Researcher: The target is the bacterial flagellar protein FlgN.

Target sequence: MATRHQWLSQWIQESQRVLPLLTAYRDALVRRDLAALDTLHARLQPALQRLERLRSDMPQGADFAELGDTATLQAALQVARAIDEVLQSAYDIILNELDYTHALMAMLSRAAEREHYSPMHAPSAAPALMLNTEV

Starting minibinder: MSDYKERLRRAEKIVNDFEVIQDNTVETFLAAFTDDPEKPLKKHREKVKKPKRLRKRIEKLFKEL

Co-folded model of the target and the binder:
Amino acid sequence: MATRHQWLSQWIQESQRVLPLLTAYRDALVRRDLAALDTLHARLQPALQRLERLRSDMPQGADFAELGDTATLQAALQVARAIDEVLQSAYDIILNELDYTHALMAMLSRAAEREHYSPMHAPSAAPALMLNTEV
Amino acid sequence: MSDYKERLRRAEKIVNDFEVIQDNTVETFLAAFTDDPEKPLKKHREKVKKPKRLRKRIEKLFKEL
Repeated sequence: MATRHQWLSQWIQESQRVLPLLTAYRDALVRRDLAALDTLHARLQPALQRLERLRSDMPQGADFAELGDTATLQAALQVARAIDEVLQSAYDIILNELDYTHALMAMLSRAAEREHYSPMHAPSAAPALMLNTEV
Repeated sequence: MSDYKERLRRAEKIVNDFEVIQDNTVETFLAAFTDDPEKPLKKHREKVKKPKRLRKRIEKLFKEL
């Protein structure tokens, strides 16, 4: 009861702290800002450790809906929904990025194979148009 | 090639971070309620499979190197 309510309130607070960092992380993916991604990864680690500790300390065997505190339960739902929406958007962005990068690698591999099979070439002769400027 | 390998490694790191967030926020929320407290999160449950699909994709791409 009090312990369950206290745990849920702390979980909401920590999840609310993570939400803006996660949103910034997704925005950096959209911009392809590699430096921001590295910074956000580092900034996120302490928050993740706190969330993991909270998860391990979660009171067992209790349905938190039984607390009867509608405002706290709605806040928990709101932050969980917001995080889920950002995560799903971010997963789609990463998938699209992987597909683009894979296509680039495939093109580079094909170019390398042509280099293996092609003999060395001199550039072709200048166009005939430059030779006929007087007539 | 080295740019592609580094991009894959970064994607793996990002997916790892996102999976930890998902496990300790969304999944924890669902575990905290023995009954279904909210239909919208149930509808989003199918979406929680995306990080597993992404990890498999990344692993397959590493094997192709």

All structures and binding effects here are computed, not measured.

The first mutant is F18L. In the binder's first helix, Phe18 lies against a hydrophobic target patch including Leu22, Tyr25, Leu87 and Tyr91. What happens?

Modeller: Predicted affinity holds steady, so the starting design stays. Leucine keeps Tyr25, Leu87 and Tyr91 within reach, suggesting that the ring is dispensable.

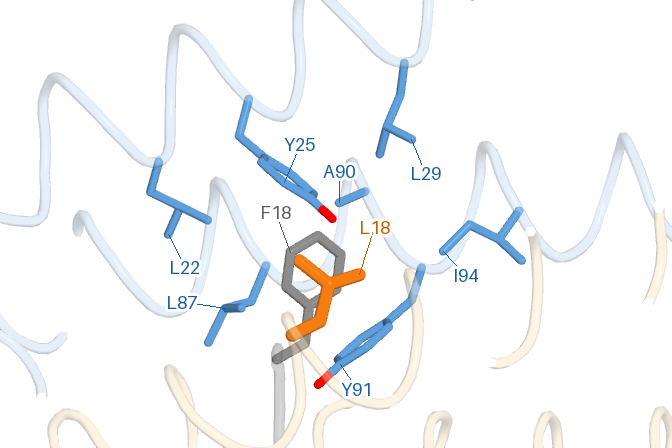
F18L beside Tyr25, Leu87 and Tyr91, with the old side chain gray, the new one orange and target residues blue. These views use one predicted model apiece and draw its polar contacts as dashes; the text counts only contacts that most of the models share.

Researcher: And R10I? Binder Arg10, in the same helix, touches the target's Leu34 and Leu37 and forms a salt bridge with Asp38.

Modeller: The modelled interface is about as good, and the edit is not kept. Isoleucine still meets both leucines, while binder Lys13 takes over the bridge, perhaps compensating.

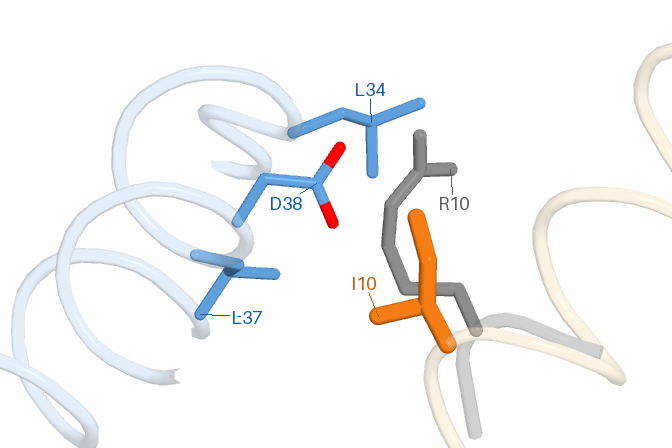
R10I near target Leu34, Leu37 and Asp38.

Researcher: What about D17S+V26L+K50Y+E64S? Binder Asp17 hydrogen-bonds to the target's Tyr25, His41 and Gln45, and Val26 touches Asp84. On the second helix, Lys50 pairs with target Asp92, and Glu64 bonds to His102.

Modeller: Predicted affinity falls. The pose shifts and those polar links disappear, although Leu26 and Tyr50 find packing partners. Losing the Asp17 network may matter, but no edit is isolated.

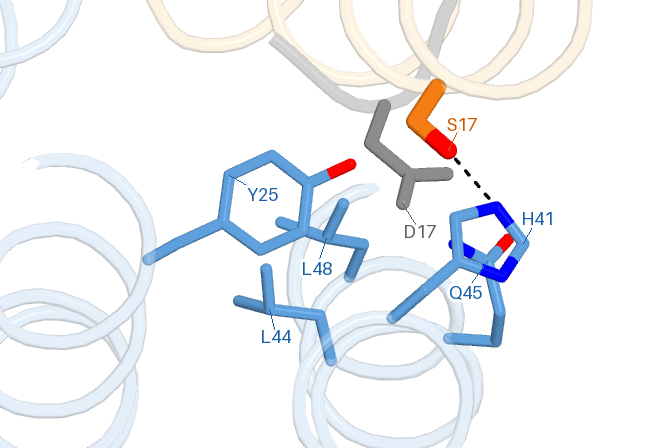
D17S with target Tyr25, His41 and Gln45.

Researcher: T34N changes the binder's connecting loop, where threonine hydrogen-bonds to target Asp63.

Modeller: Predicted affinity hardly moves, and threonine stays. Asparagine only grazes Asp63, so that bond probably contributes little.

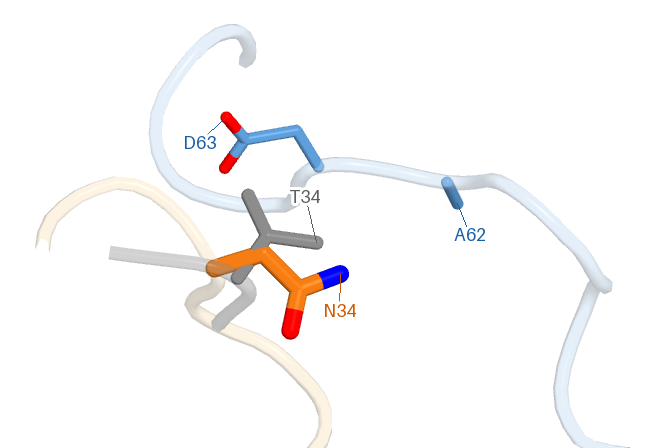
T34N beside target Ala62 and Asp63.

Researcher: How does A11L fare? Ala11, in the binder's first helix, just brushes target Leu98.

Modeller: The modelled interface improves, making this the best design so far. Leucine rests against the target's Glu97 and Leu98, probably filling space that alanine leaves empty. Binder Tyr4 also moves toward target Leu104 and Leu108.

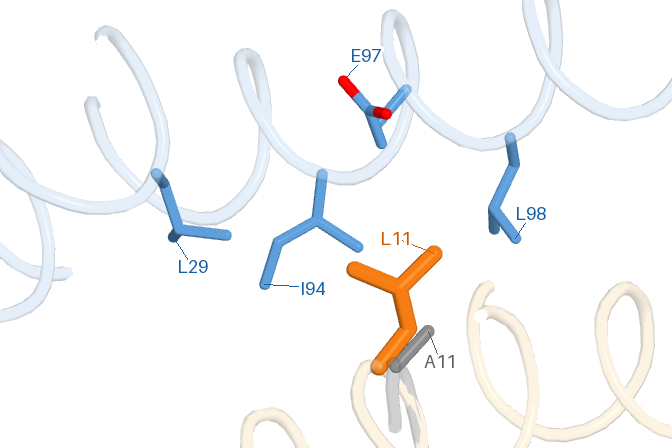
A11L near target Glu97 and Leu98.

Researcher: Next is Y4F+R10Y+I14K+V26W. Binder Tyr4 touches target Leu104, Met105 and Leu108; Arg10 pairs with Asp38; Ile14 meets Tyr25, Leu29 and Leu37; and Val26 meets Asp84.

Modeller: Predicted affinity falls. Phe4 remains well packed, but Tyr10 and Trp26 make little contact, and Lys14 retains only target Tyr25. Putting a charge among leucines is one plausible cause.

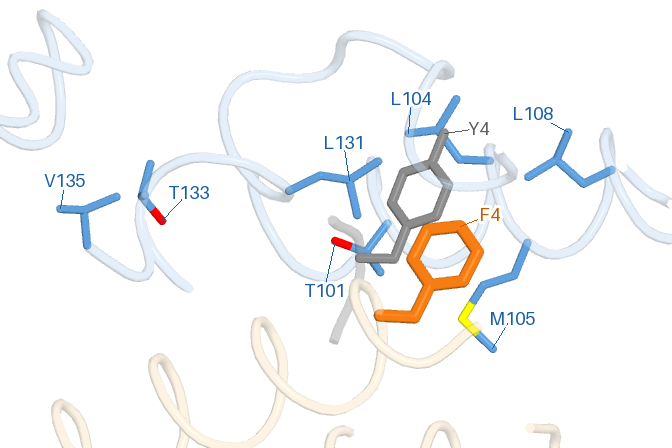
Y4F among target Thr101, Leu104, Met105 and Leu108.

Researcher: And L54D? Leu54, in the binder's second helix, sits against the target's Tyr91, Ile94 and Leu95.

Modeller: The modelled interface deteriorates sharply. No reliable pose emerges, so new contacts are unknown. Burying a carboxylate against this greasy surface would probably be costly.

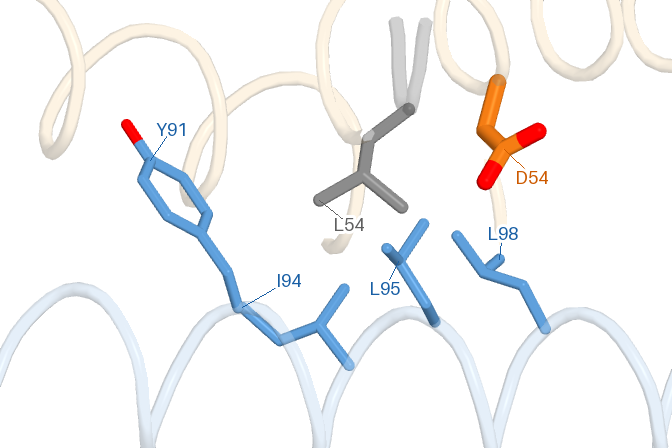
L54D with target Tyr91, Ile94 and Leu95.

Researcher: What does V20A+A32M do? Binder Val20 touches target Leu48 and Glu52, while Ala32, ending the first helix, touches Phe64.

Modeller: It leaves predicted affinity much the same and is set aside. Met32 reaches the target's Trp7, Leu8 and Trp11, while Ala20 loses Glu52. Gain and loss may cancel.

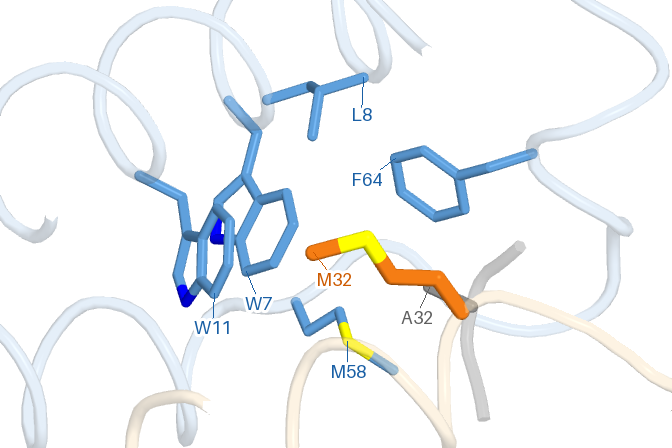
A32M near target Trp7, Leu8, Trp11 and Phe64.

Researcher: Consider Q22F+T28W+A32V+E64Y. Binder Gln22 hydrogen-bonds to target Tyr91, Thr28 lies against Trp7 and Trp11, Ala32 meets Phe64, and Glu64 bonds to His102.

Modeller: Predicted affinity falls steeply. Both hydrogen bonds go, Trp28 loses target Trp11, and Val32 trades Phe64 for Met58. The added bulk may disturb the fit, though the blame cannot be divided.

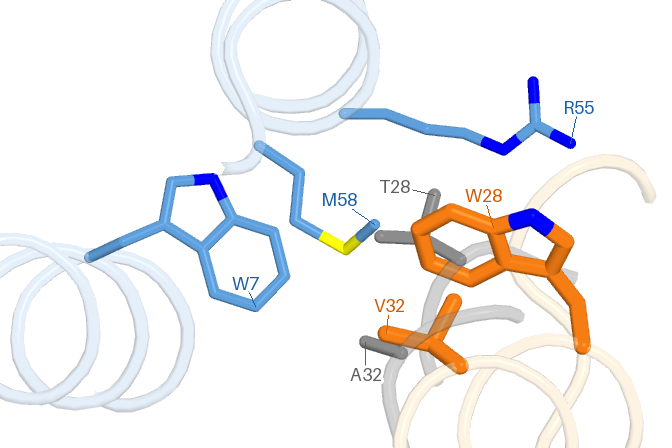
T28W+A32V near target Trp7, Arg55 and Met58, with the old binder overlaid on the new pose.

Researcher: And R7K+K47M? Binder Arg7, early in the first helix, touches target Thr101. Lys47, in the second, pairs with Asp84 and touches Gln88.

Modeller: Predicted affinity rises, and both edits join the best design so far. Lys7 forms a salt bridge with target Glu97 and a hydrogen bond with Thr101, while Met47 keeps Gln88 without the Asp84 bridge. The new polar links may help, but either edit could be responsible.

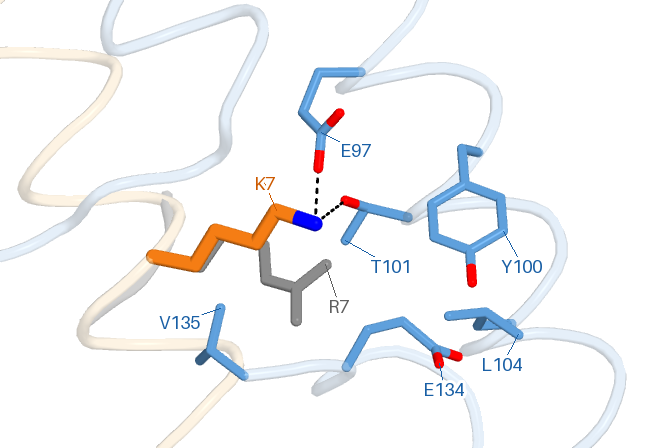
R7K beside target Glu97 and Thr101.

Researcher: What of R10I+F18L+V20I+V26A? Binder Arg10 still pairs with target Asp38, Phe18 covers its hydrophobic patch, Val20 meets Leu48 and Glu52, and Val26 touches Ile83 and Asp84.

Modeller: The modelled interface improves, and all four carry forward in the best design so far. Ile10, Leu18 and Ile20 stay in contact, Ala26 has no stable partner, and binder Lys13 bridges to target Asp38. R10I and F18L were each neutral earlier, so the gain may come from the other edits or the combination. The contacts don't settle it.

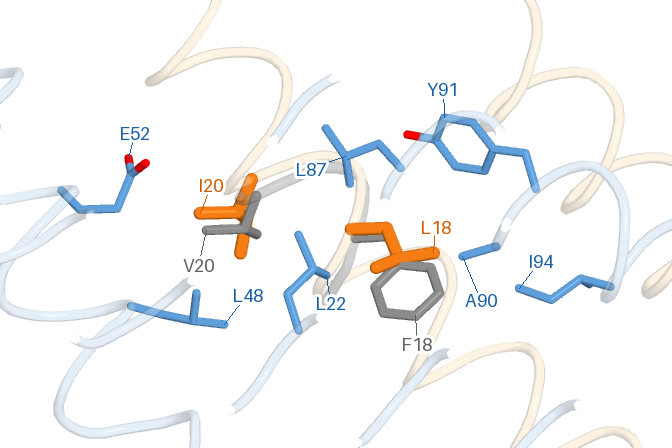
F18L+V20I with target Leu48, Glu52, Leu87 and Tyr91.

Researcher: K7R restores arginine where the binder's lysine bonds to target Glu97 and Thr101.

Modeller: Predicted affinity is essentially unchanged, so lysine stays. Arginine makes both bonds too, suggesting that either positive residue serves, and that K47M may have contributed to the earlier gain.

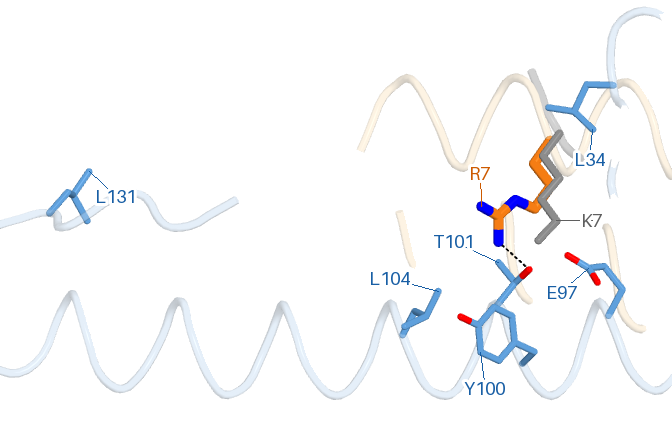
K7R near target Glu97 and Thr101.

Researcher: How about L18N+D23R+L54F+L65S? Binder Leu18 touches target Leu87 and Tyr91, Asp23 skims Arg55, Leu54 meets Tyr91, Ile94 and Leu95, and terminal Leu65 meets Met105.

Modeller: There is a large fall in predicted affinity. Asn18 brings a polar group into the hydrophobic patch, Arg23 pairs with target Glu52 but approaches positive Arg55, Phe54 adds Leu98, and Ser65 nearly lets go. Burying the amide could hurt, as could charge repulsion.

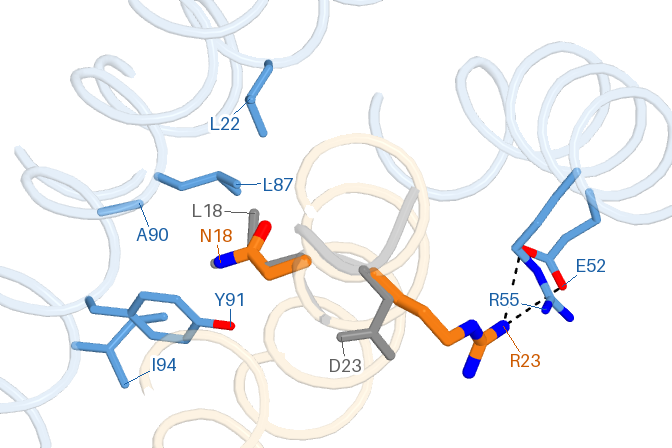
L18N+D23R near target Glu52, Arg55, Leu87 and Tyr91.

Researcher: And K50M alone? Binder Lys50 now rests on target Tyr91.

Modeller: The modelled interface deteriorates. Methionine touches the same ring, so the local contacts offer little explanation. Lysine's charge may be useful near target Asp92.

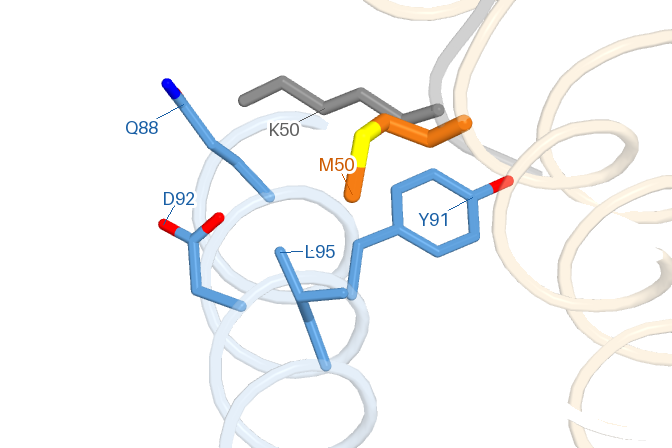
K50M beside target Tyr91 and Asp92.

Researcher: Next is K7N+R57N. Binder Lys7 pairs with target Glu97, while Arg57, on the second helix, pairs with Asp99 and hydrogen-bonds to His102.

Modeller: Predicted affinity falls. Both asparagines make only glancing contact, probably because they lack the length and charge to engage this acidic stretch.

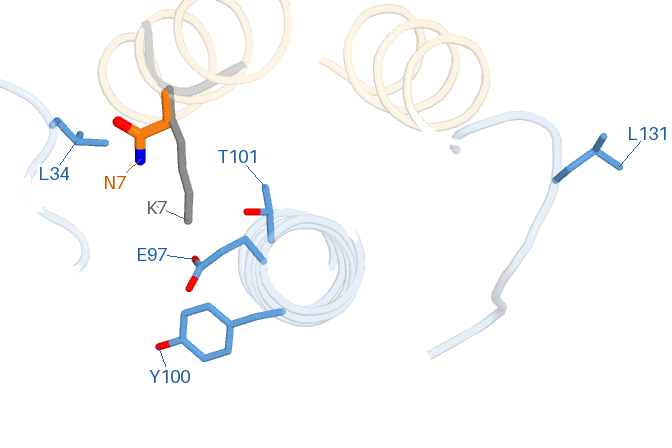
K7N near target Leu34, Glu97 and Thr101.

Researcher: What happens with D17G+A31I+L54Y+E64D? Binder Asp17 holds its hydrogen-bond network, Ala31 meets target Phe64, Leu54 lies against Tyr91, Ile94 and Leu95, and Glu64 bonds to His102.

Modeller: The modelled interface deteriorates badly. Gly17 loses the network and Asp64 the histidine bond, although Ile31 and Tyr54 remain packed. Glycine may also weaken the helix, but no single cause is established.

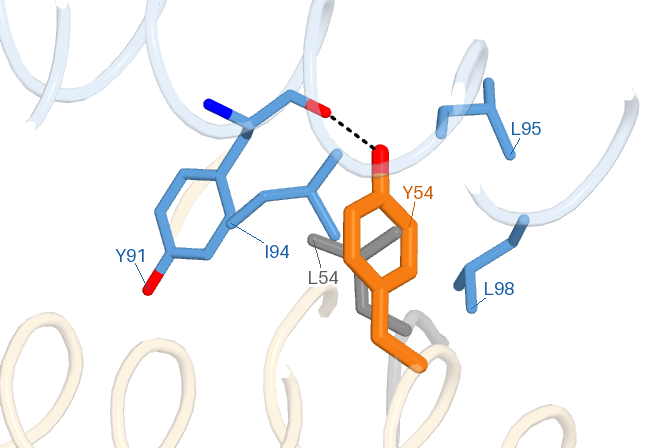
L54Y among target Tyr91, Ile94, Leu95 and Leu98.

Researcher: And K13T+N24W+T25F+R57T? Binder Lys13 and Arg57 pair with target Asp38 and Asp99, Asn24 hydrogen-bonds to Trp11 and the Leu51 backbone, and Thr25 touches Trp11, Ala80 and Ile83.

Modeller: Predicted affinity falls. The new rings both reach target Trp11, but the salt bridges and Asn24's hydrogen bonds vanish. Extra packing apparently fails to repay those losses.

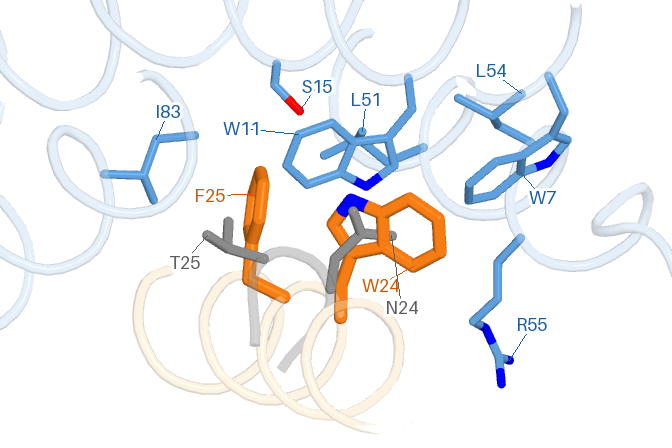
N24W+T25F near target Trp11, Leu51 and Ile83.

Researcher: K43T+I58M alters the second helix, where binder Lys43 pairs with target Asp84 and Ile58 touches Leu98.

Modeller: The modelled interface deteriorates. Met58 keeps its partner, whereas Thr43 scarcely reaches Asp84, making the lost bridge a likely but unproven cause.

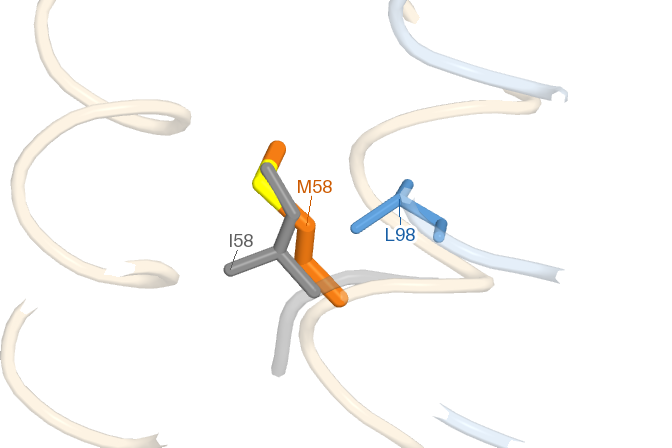
I58M beside target Leu98.

Researcher: What about Q22F+T25Y+F29W+E64H? Binder Gln22 and Glu64 bond to target Tyr91 and His102, Thr25 meets Trp11, Ala80 and Ile83, and Phe29 touches Leu77, Ala80 and Arg81.

Modeller: Predicted affinity falls a long way. Tyr25 gains a hydrogen bond to target Ser15, but the Tyr91 and His102 bonds disappear, and Trp29 loses Arg81. Crowding may contribute too.

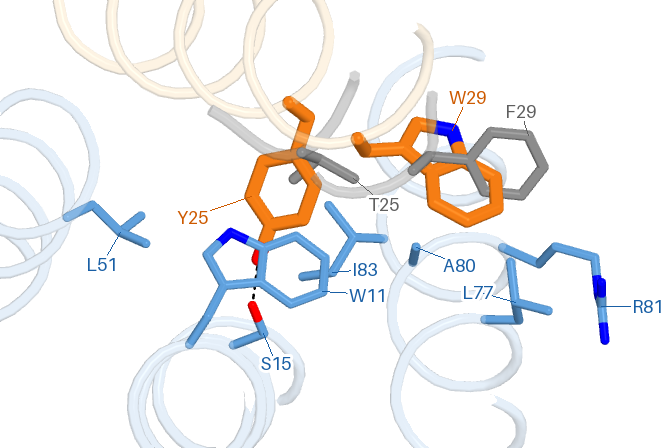
T25Y+F29W near target Trp11, Ser15, Leu77 and Ala80.

Researcher: Which design is best overall, and what does this target want?

Modeller: The best carries R7K+R10I+A11L+F18L+V20I+V26A+K47M, with a confidently modelled interface and far higher predicted affinity than the start.

Final sequence: MSDYKEKLRILEKIVNDLEIIQDNTAETFLAAFTDDPEKPLKKHREMVKKPKRLRKRIEKLFKEL

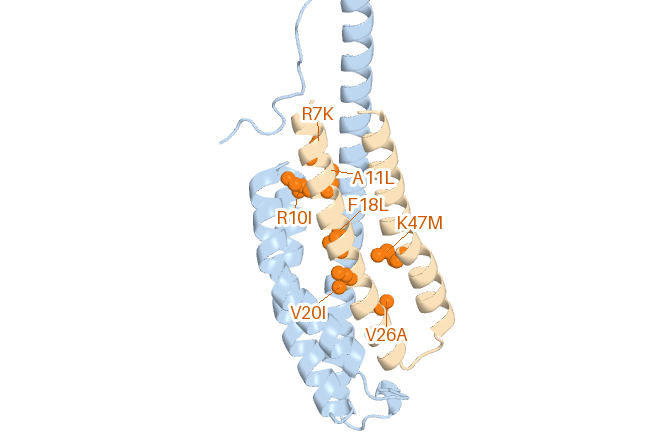
The final complex, with the target pale blue, the binder pale orange and changed side chains as orange spheres.

The predictions favor medium-sized hydrophobic side chains at binder positions 10, 11, 14, 18, 20 and 54, facing the target's nonpolar helical surfaces. The clearest single-edit evidence is for leucine at 11 and 54.

They also favor positive residues at binder positions 7, 13, 43 and 57, opposite target Glu97, Asp38, Asp84 and Asp99, and lysine at 50. Binder Asp17, Gln22, Asn24 and Glu64 supply hydrogen bonds that appear worth keeping, though most of this polar evidence comes from combined edits.

The predictions disfavor burying charge in hydrophobic patches, removing salt bridges that nothing replaces, and introducing several bulky rings together around binder positions 22 to 29.